# A minibinder for an archaeal ubiquitin-like domain

A phenylalanine on a β-strand marks this site on a ubiquitin-like domain-containing protein from a Nitrososphaeria archaeon. Around it lie other nonpolar side chains, arginine-bearing loops and a glycine-rich tail. The starting design was an 88-residue helical minibinder. All structures and binding changes described here were computed, and none was measured.

Target sequence: MGCPWFLVLSTELRVVVVPLVGRPRRIVVETDPRAPVSSLKEAVCRLLNLPVESFRLAFRGRVLSDSASLEEEGVREGESYYLFPGVVGG

Starting binder: SRERRRNRRILRQIIRIFRIVLQARRWFLEEPLSEEEKREYFRIFEFMRRLMANLAREANSPFFRRLYRLFEELLEEIIEEVEEALNQ

Predicted complex (target, then binder):
């Protein structure tokens, strides 16, 4: 089994994403701190077979900007980020 | 109207979040959990409280503020349950 998705996502940053759909579970994603937040969201949504447009990532109640890089949003190794259904009206 | 469509979407999201909270509480109460897992549930419920508050504020109506207050009372009860479990 190994970690073939790790090989595809081989980067410098390992983050924990906790999806708030279904049973809570911790998903470790290896990614690049210069990548956009949307790429992390897309990786997790693809893994879970979820529609990426319907979800947002957040940390401690702050919704992360999809277009910002992970390092710009202050994403750090070892912290937990929440993937939740996003319905922020305009 | 655009405002009415937005408010319906926000209401649907509030209901969805409420269902998620109730299901998570059920799992918290029924499953054997480690201390780390209990702390994760605490963070999840605190996050859900903040998310709901943000949705109610965005809708900016007395109806949604009242709905949030009822939900907040439930979440406070749930968060206290988790805190008690962490302290044994």
């Amino acid at each position: 089994m190994g970690c073939p998705w790790f090989l595809v996502l081989s980067t410098e940053l390992r983050v924990v994403v906790v999806p708030l759909v279904g049973r809570p579970r911790r998903i470790v994603v290896e990614t690049d701190p210069r990548a956009p937040v949307s790429s992390l969201k897309e990786a997790v949504c693809r893994l879970l077979n979820l529609p990426v447009e319907s979800f947002r990532l957040a940390f401690r109640g702050r919704v992360l900007s999809d277009s910002a890089s992970l390092e710009e949003e202050g994403v750090r190794e070892g912290e937990s980020y929440y993937l939740f259904p996003g319905v922020v009206g305009g | 109207s655009r405002e009415r469509r937005r408010n319906r979407r926000i209401l649907r999201q509030i209901i969805r979040i409420f269902r998620i909270v109730l299901q998570a509480r059920r799992w918290f109460l029924e499953e054997p959990l480690s201390e780390e897992e209990k702390r994760e549930y605490f963070r999840i419920f605190e996050f859900m409280r903040r998310l709901m508050a943000n949705l109610a504020r965005e809708a900016n109506s007395p109806f949604f503020r009242r709905l949030y207050r009822l939900f907040e009372e439930l979440l406070e009860e749930i968060i206290e349950e988790v805190e008690e479990a962490l302290n044994q």

Each design made replacements in the best binder so far, called the baseline, and was compared with it.

## E to L at position 58

Binder E58, in helix 2, had no steady target contact. The leucine design was a stronger predicted hit than the start and became the baseline. L58 had no steady contact either, so the effect was probably indirect. Binder N60 and S61 gained backbone hydrogen bonds with target G90, and binder F64 packed against it, while binder Q13 lost its hydrogen bond to the target P85 backbone.

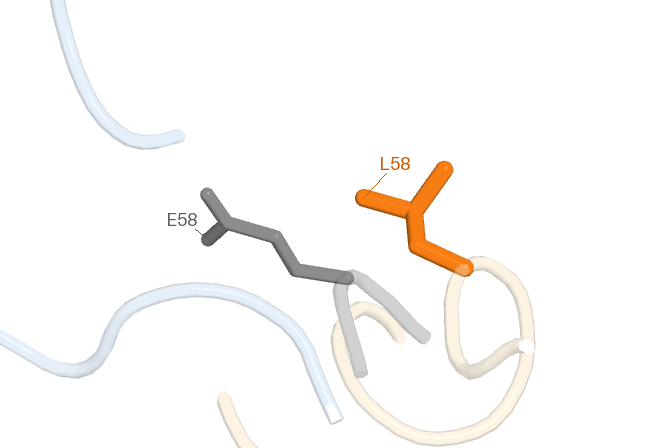
E to L at position 58, with no target residue near enough to draw; close-ups show old side chains gray, new ones orange and target residues blue. Throughout, dashed lines are the polar contacts of just the one model drawn; the text goes by what most predictions agree on, which may be fewer bonds.

## E to F at position 31, I to V at 44, A to L at 59

Binder loop residue E31 formed a salt bridge with target R23. In helix 2, I44 packed against target V18 and P24, and A59 grazed target G90. The model expected binding to fall sharply, and the baseline stayed. No reliable pose emerged. Removing the charge pair or shrinking a nonpolar contact could have contributed, but neither was tested alone.

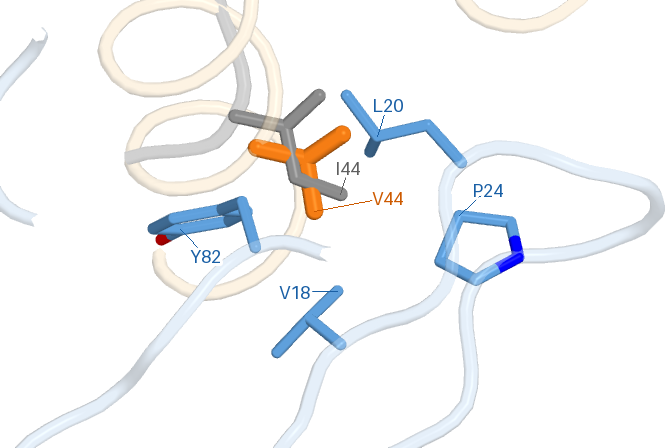
I to V at position 44, overlaid on the earlier pose, with target V18, L20, P24 and Y82.

## Q to R at position 13

Binder Q13, in helix 1, only brushed target G86, V87 and V88. With arginine there, the binder was predicted to bind much worse, and the replacement was dropped. The model could not place it confidently. A long, positive side chain may have fitted poorly beside the uncharged tail of this arginine-rich site.

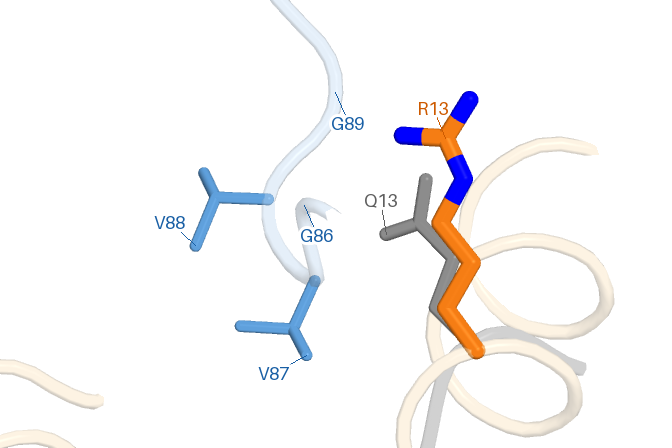
Q to R at position 13, with target G86, V87, V88 and G89.

## R to M at position 16

Binder R16, in helix 1, rested against target P85. Predicted affinity with methionine stood level with the baseline, which was retained. M16 kept the contact, suggesting that the proline needed a hydrocarbon surface more than a charge. Binder W27 lost contact with target P24.

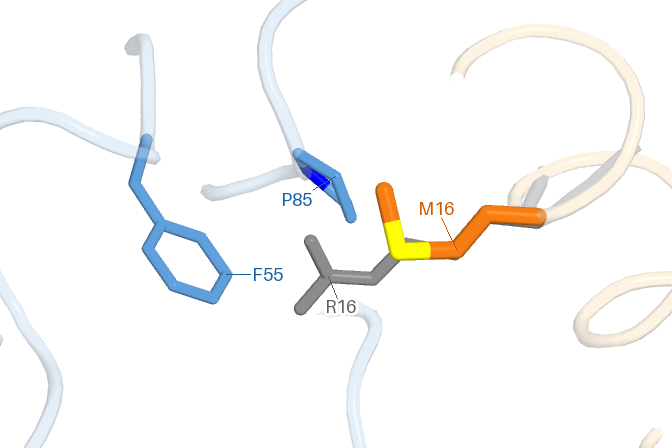
R to M at position 16, with target F55 and P85.

## F to E at position 64

Binder F64, in helix 3, lay against target G90. Glutamate produced looser modelled binding and was not kept. E64 hardly reached target G89, and the backbone bonds from binder N60 and S61 to target G90 vanished, as did the contact of binder W27 with target P24. The ring had probably offered the tail a surface that a carboxylate could not.

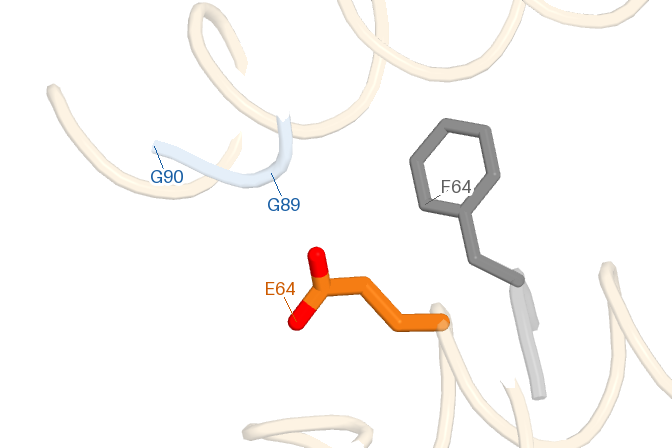
F to E at position 64, with target G89 and G90.

## E to D at position 31

Binder E31 was paired with target R23. Predicted affinity increased with aspartate, and this design became the baseline. D31 kept the salt bridge, while binder W27 lost contact with target P24. A shorter acid may have held the arginine with less flexibility, though the contacts showed no clear gain.

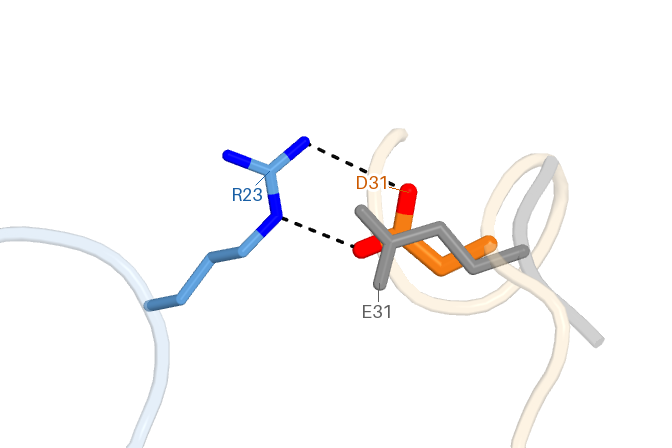
E to D at position 31, with target R23.

## F to L at position 47, L to K at 55

In helix 2, binder F47 packed against target L20, A58, G61, Y82 and F84, while L55 had no steady contact. This design was a weaker predicted hit and was set aside. The pose shifted: L47 reached only target V63 and F84, K55 skimmed the tail, and binder E40 lost its salt bridge with target R26. Leucine probably filled the ring's space poorly, although the lysine may have shared the blame.

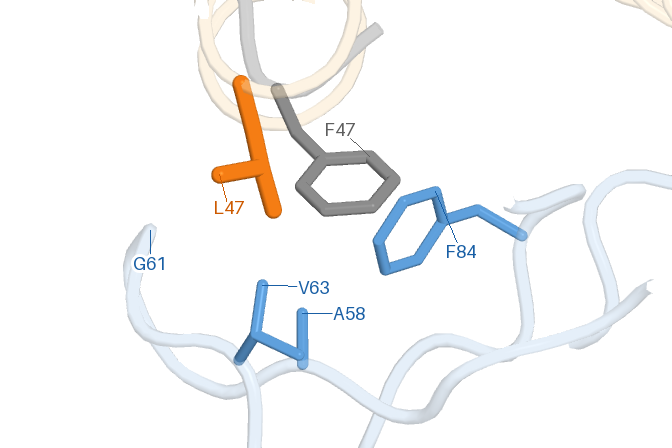
F to L at position 47, with the old binder overlaid on the new pose and target A58, G61, V63 and F84.

## L to F at position 51

Binder L51, in helix 2, touched target G61 and F84. The model expected binding to hold with phenylalanine, and the baseline was unchanged. F51 kept the same partners, so there seemed to be room for a ring. Elsewhere, gains and losses may have cancelled: binder I14 and F47 reached target V88 and F59, respectively, while binder I10 and M48 left target G90 and L20.

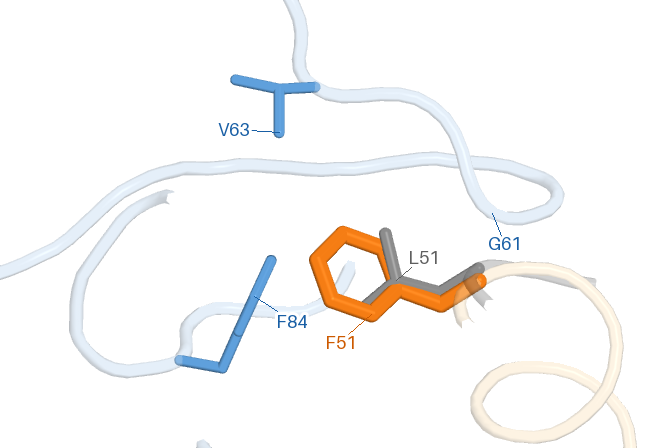
L to F at position 51, with target G61, V63 and F84.

## E to V at position 40, Y to H at 41, L to M at 51

Along helix 2, binder E40 formed a salt bridge with target R26, Y41 covered target P24, and L51 met target G61 and F84. With these replacements, the binder was predicted to bind far worse, and none was kept. Its pose was uncertain. Losing both a charge pair and the tyrosine's broad face was a plausible cause, but the effects could not be separated.

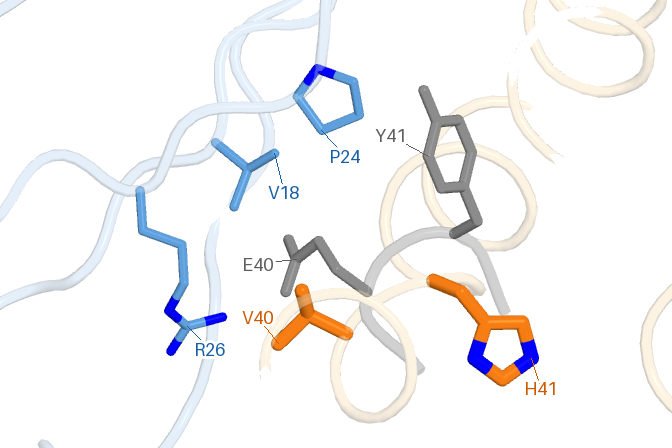
E to V at position 40 and Y to H at 41, overlaid on the earlier pose, with target V18, P24 and R26.

## I to M at position 17, M to I at 48

Binder I17, in helix 1, scarcely reached target F84 and P85, and M48, in helix 2, touched target L20. Predicted affinity after the swap stood above the baseline, and both replacements were carried forward. M17 packed against target F84 and P85, and I48 kept its predecessor's contact. Methionine's longer reach may have helped, though it was not tested alone. Binder I10 lost the target's tail, and binder F47 lost target F84.

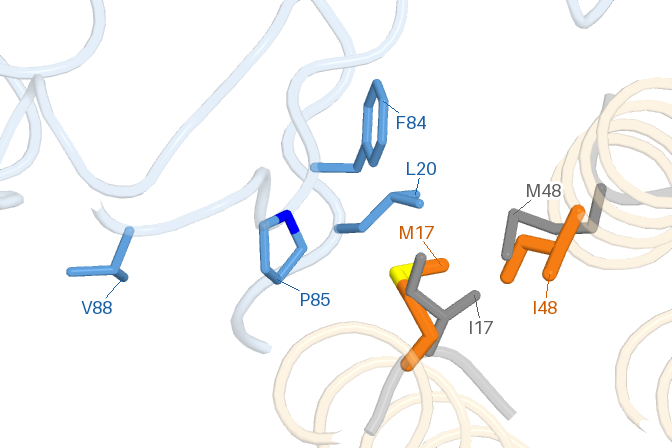
I to M at position 17 and M to I at 48, with target L20, F84, P85 and V88.

## M to R at position 17, F to W at 47, N to H at 54

Binder M17 lay against target F84 and P85, and F47 against target L20, A58, G61 and Y82. In helix 2, N54 hydrogen-bonded to the target G61 backbone. The replacements produced much looser predicted binding and were discarded. No dependable pose remained to inspect. A charge on the nonpolar patch, an oversized ring or a lost hydrogen bond could each have been responsible.

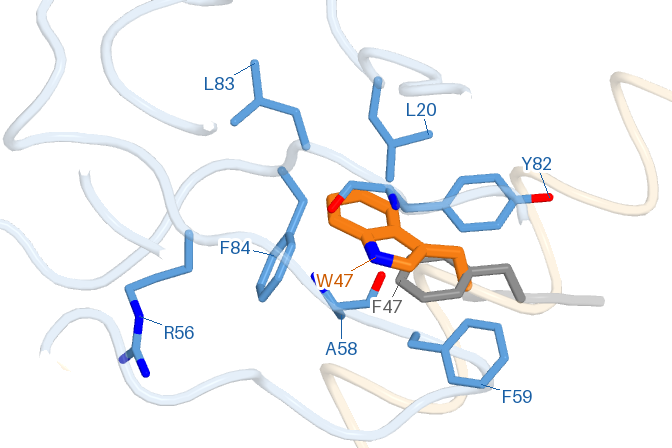
F to W at position 47, overlaid on the earlier pose, with target L20, R56, A58, F59, Y82, L83 and F84.

## L to F at position 51, alongside M17 and I48

Binder L51 still touched target G61 and F84. Predicted affinity increased with phenylalanine, making this the baseline. F51 kept those partners, binder F47 regained target F84, and binder Q13 again hydrogen-bonded to the target P85 backbone, although binder M17 left that proline. Since the same replacement had been neutral earlier, its value apparently depended on the surrounding side chains.

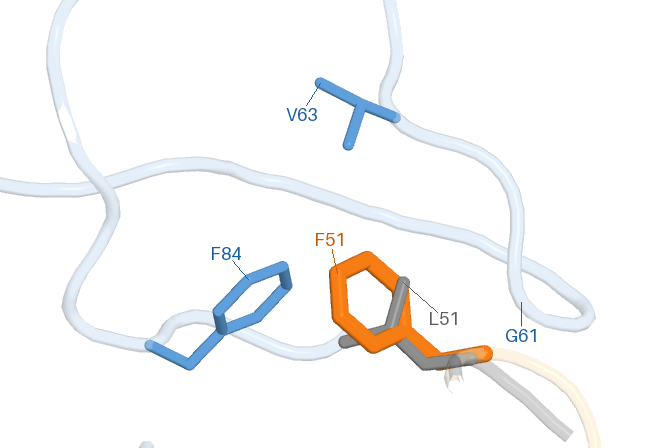
L to F at position 51, with target G61, V63 and F84.

## Y to M at position 41

Binder Y41 covered target P24. The methionine design was a far weaker predicted hit and was rejected. M41 still touched the proline, and new contacts appeared, including a salt bridge from binder E37 to target R23. The contacts therefore did not explain the drop. Aromatic faces stack well on proline, which a flexible chain may have failed to mimic.

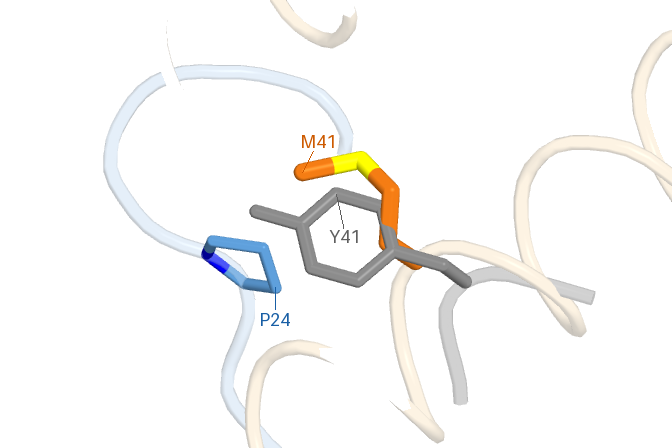
Y to M at position 41, with target P24.

## R to E at position 50

Binder R50, in helix 2, touched target R60 and G61, bringing like charges close. The model expected binding to hold with glutamate, and the baseline stayed. E50 touched target R60 but formed no salt bridge and lost target G61. Charge seemed to matter little here.

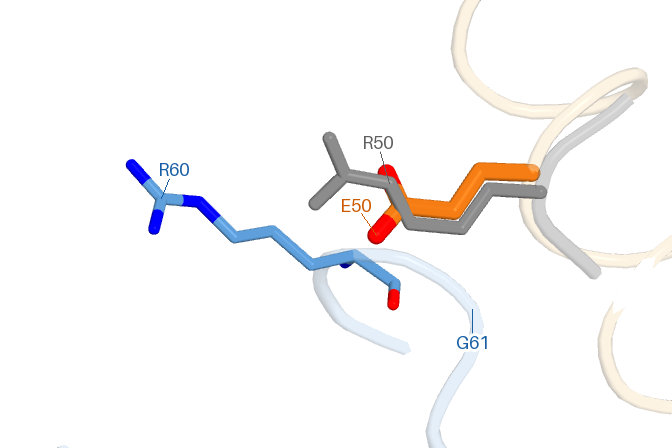
R to E at position 50, with target R60 and G61.

## R to L at position 12

Binder R12, in helix 1, leaned on target V87. With leucine, the binder was predicted to bind about the same, so arginine remained. L12 kept the contact, and binder R16 gained a hydrogen bond to the target G86 backbone. Either hydrocarbon chain apparently sufficed beside the valine.

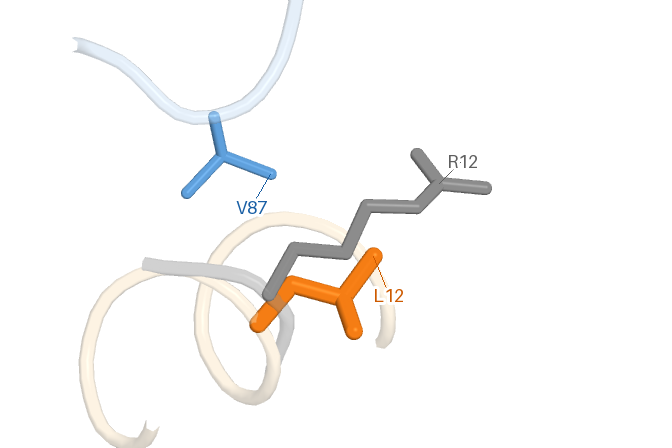
R to L at position 12, with target V87.

## R to Y at position 16, I to T at 20, F to L at 51

Binder R16 touched target P85, I20 in helix 1 touched target L20, and F51 met target G61 and F84. Predicted affinity stood far below the baseline, which was retained. Y16 kept the proline, but T20 only grazed target L20, and L51 lost target G61. Binder Q13 lost its bond to target P85. Thinner nonpolar packing probably outweighed the returning backbone bonds from binder N60 and S61 to target G90.

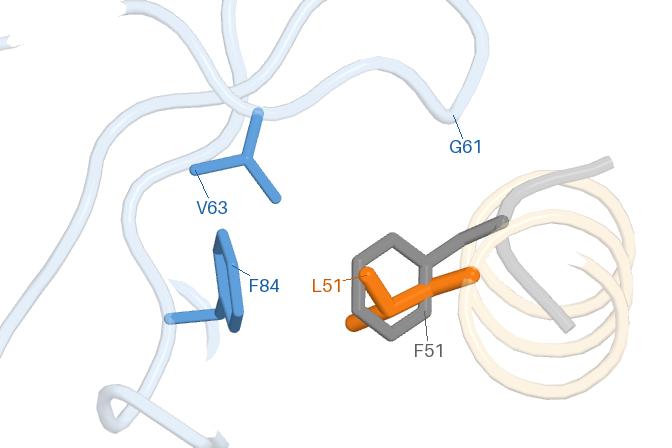
F to L at position 51, with target G61, V63 and F84.

## E to R at position 73

Binder E73, in helix 3, made no lasting target contact. Arginine produced equivalent modelled binding and was not adopted. R73 also stayed clear of the target, which likely explained the tolerance.

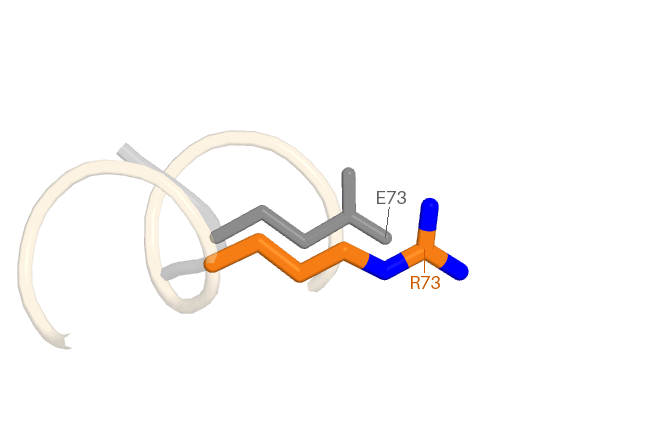
E to R at position 73, with no target residue near enough to draw.

## R to I at position 16, A to H at 24, F to Y at 51

Binder R16 rested on target P85, A24 in helix 1 had no steady contact, and F51 touched target G61 and F84. Predicted affinity increased, and all three replacements entered the baseline. I16 kept the proline, H24 reached target L20 and P24, and Y51 added a hydrogen bond to target R56 while preserving the ring's contacts. Binder F47 also reached target R60. The added packing and the hydroxyl may both have helped, but neither was isolated.

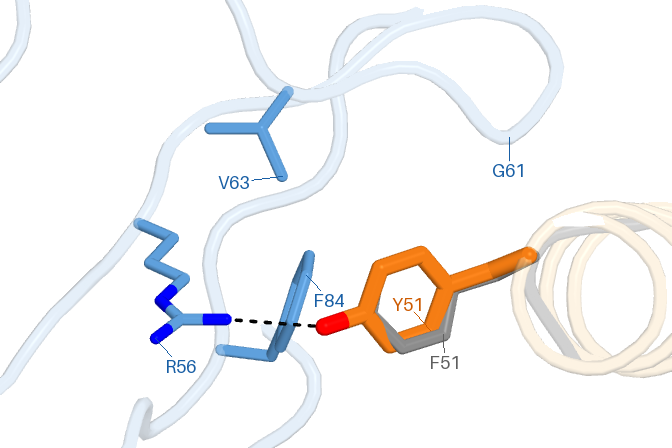
F to Y at position 51, with target R56, G61, V63 and F84.

## W to H at position 27, R to D at 43, Y to K at 51

Binder W27, in helix 1, lay against target G22 and R23, and R43, in helix 2, sat near the like charge of target R26. Binder Y51 bonded to target R56 and touched target G61 and F84. This design was a much weaker predicted hit and was dropped. H27 kept only target R23, D43 brushed target Y82 without forming a salt bridge, and K51 bonded to the target G90 backbone instead of its former partners. Binder M17 and I20 lost target F84 and L20, respectively. Removing large aromatic faces probably undermined the packing.

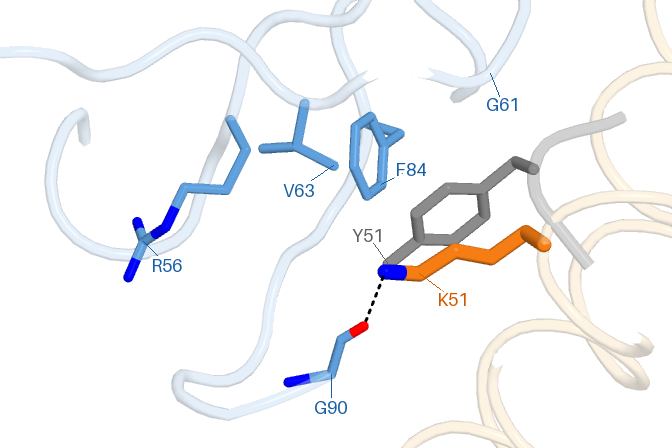
Y to K at position 51, with target R56, G61, V63, F84 and G90.

## The final design

The best design was the one that introduced I16, H24 and Y51, and it also carried M17, D31, I48 and L58. Its modelled interface was confident, and its predicted binding was far better than the start's.

Final binder: SRERRRNRRILRQIIIMFRIVLQHRRWFLEDPLSEEEKREYFRIFEFIRRYMANLARLANSPFFRRLYRLFEELLEEIIEEVEEALNQ

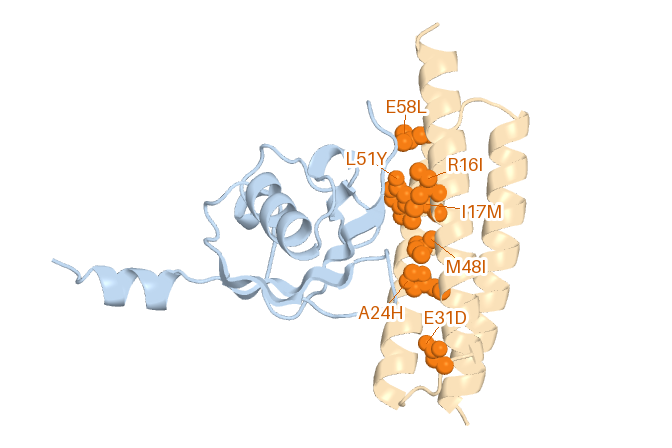
The final complex, with the target pale blue, the binder pale orange and side chains that differ from the start as orange spheres.

## What the target wanted

The predictions favored nonpolar cover for target L20, P24, F84 and P85. Binder F47 made the broadest contact, supported by aliphatic side chains at 16, 17, 20, 44 and 48 and by rings at 24, 27 and 41. Position 51 did best with an aromatic ring, finally a tyrosine that also reached target R56.

Around this patch, the favored binder placed acids at 31 and 40 against target R23 and R26, with aspartate preferred at 31. Its neutral amides Q13 and N54 hydrogen-bonded to target backbone. Positions 12, 50 and 73 tolerated changes of charge.

The predictions argued against arginine at binder position 13, methionine at 41 and glutamate at 64. Designs that resized F47, put a positive charge at 17 or 51, or removed the acids also fared poorly, though those replacements were only tested in combination.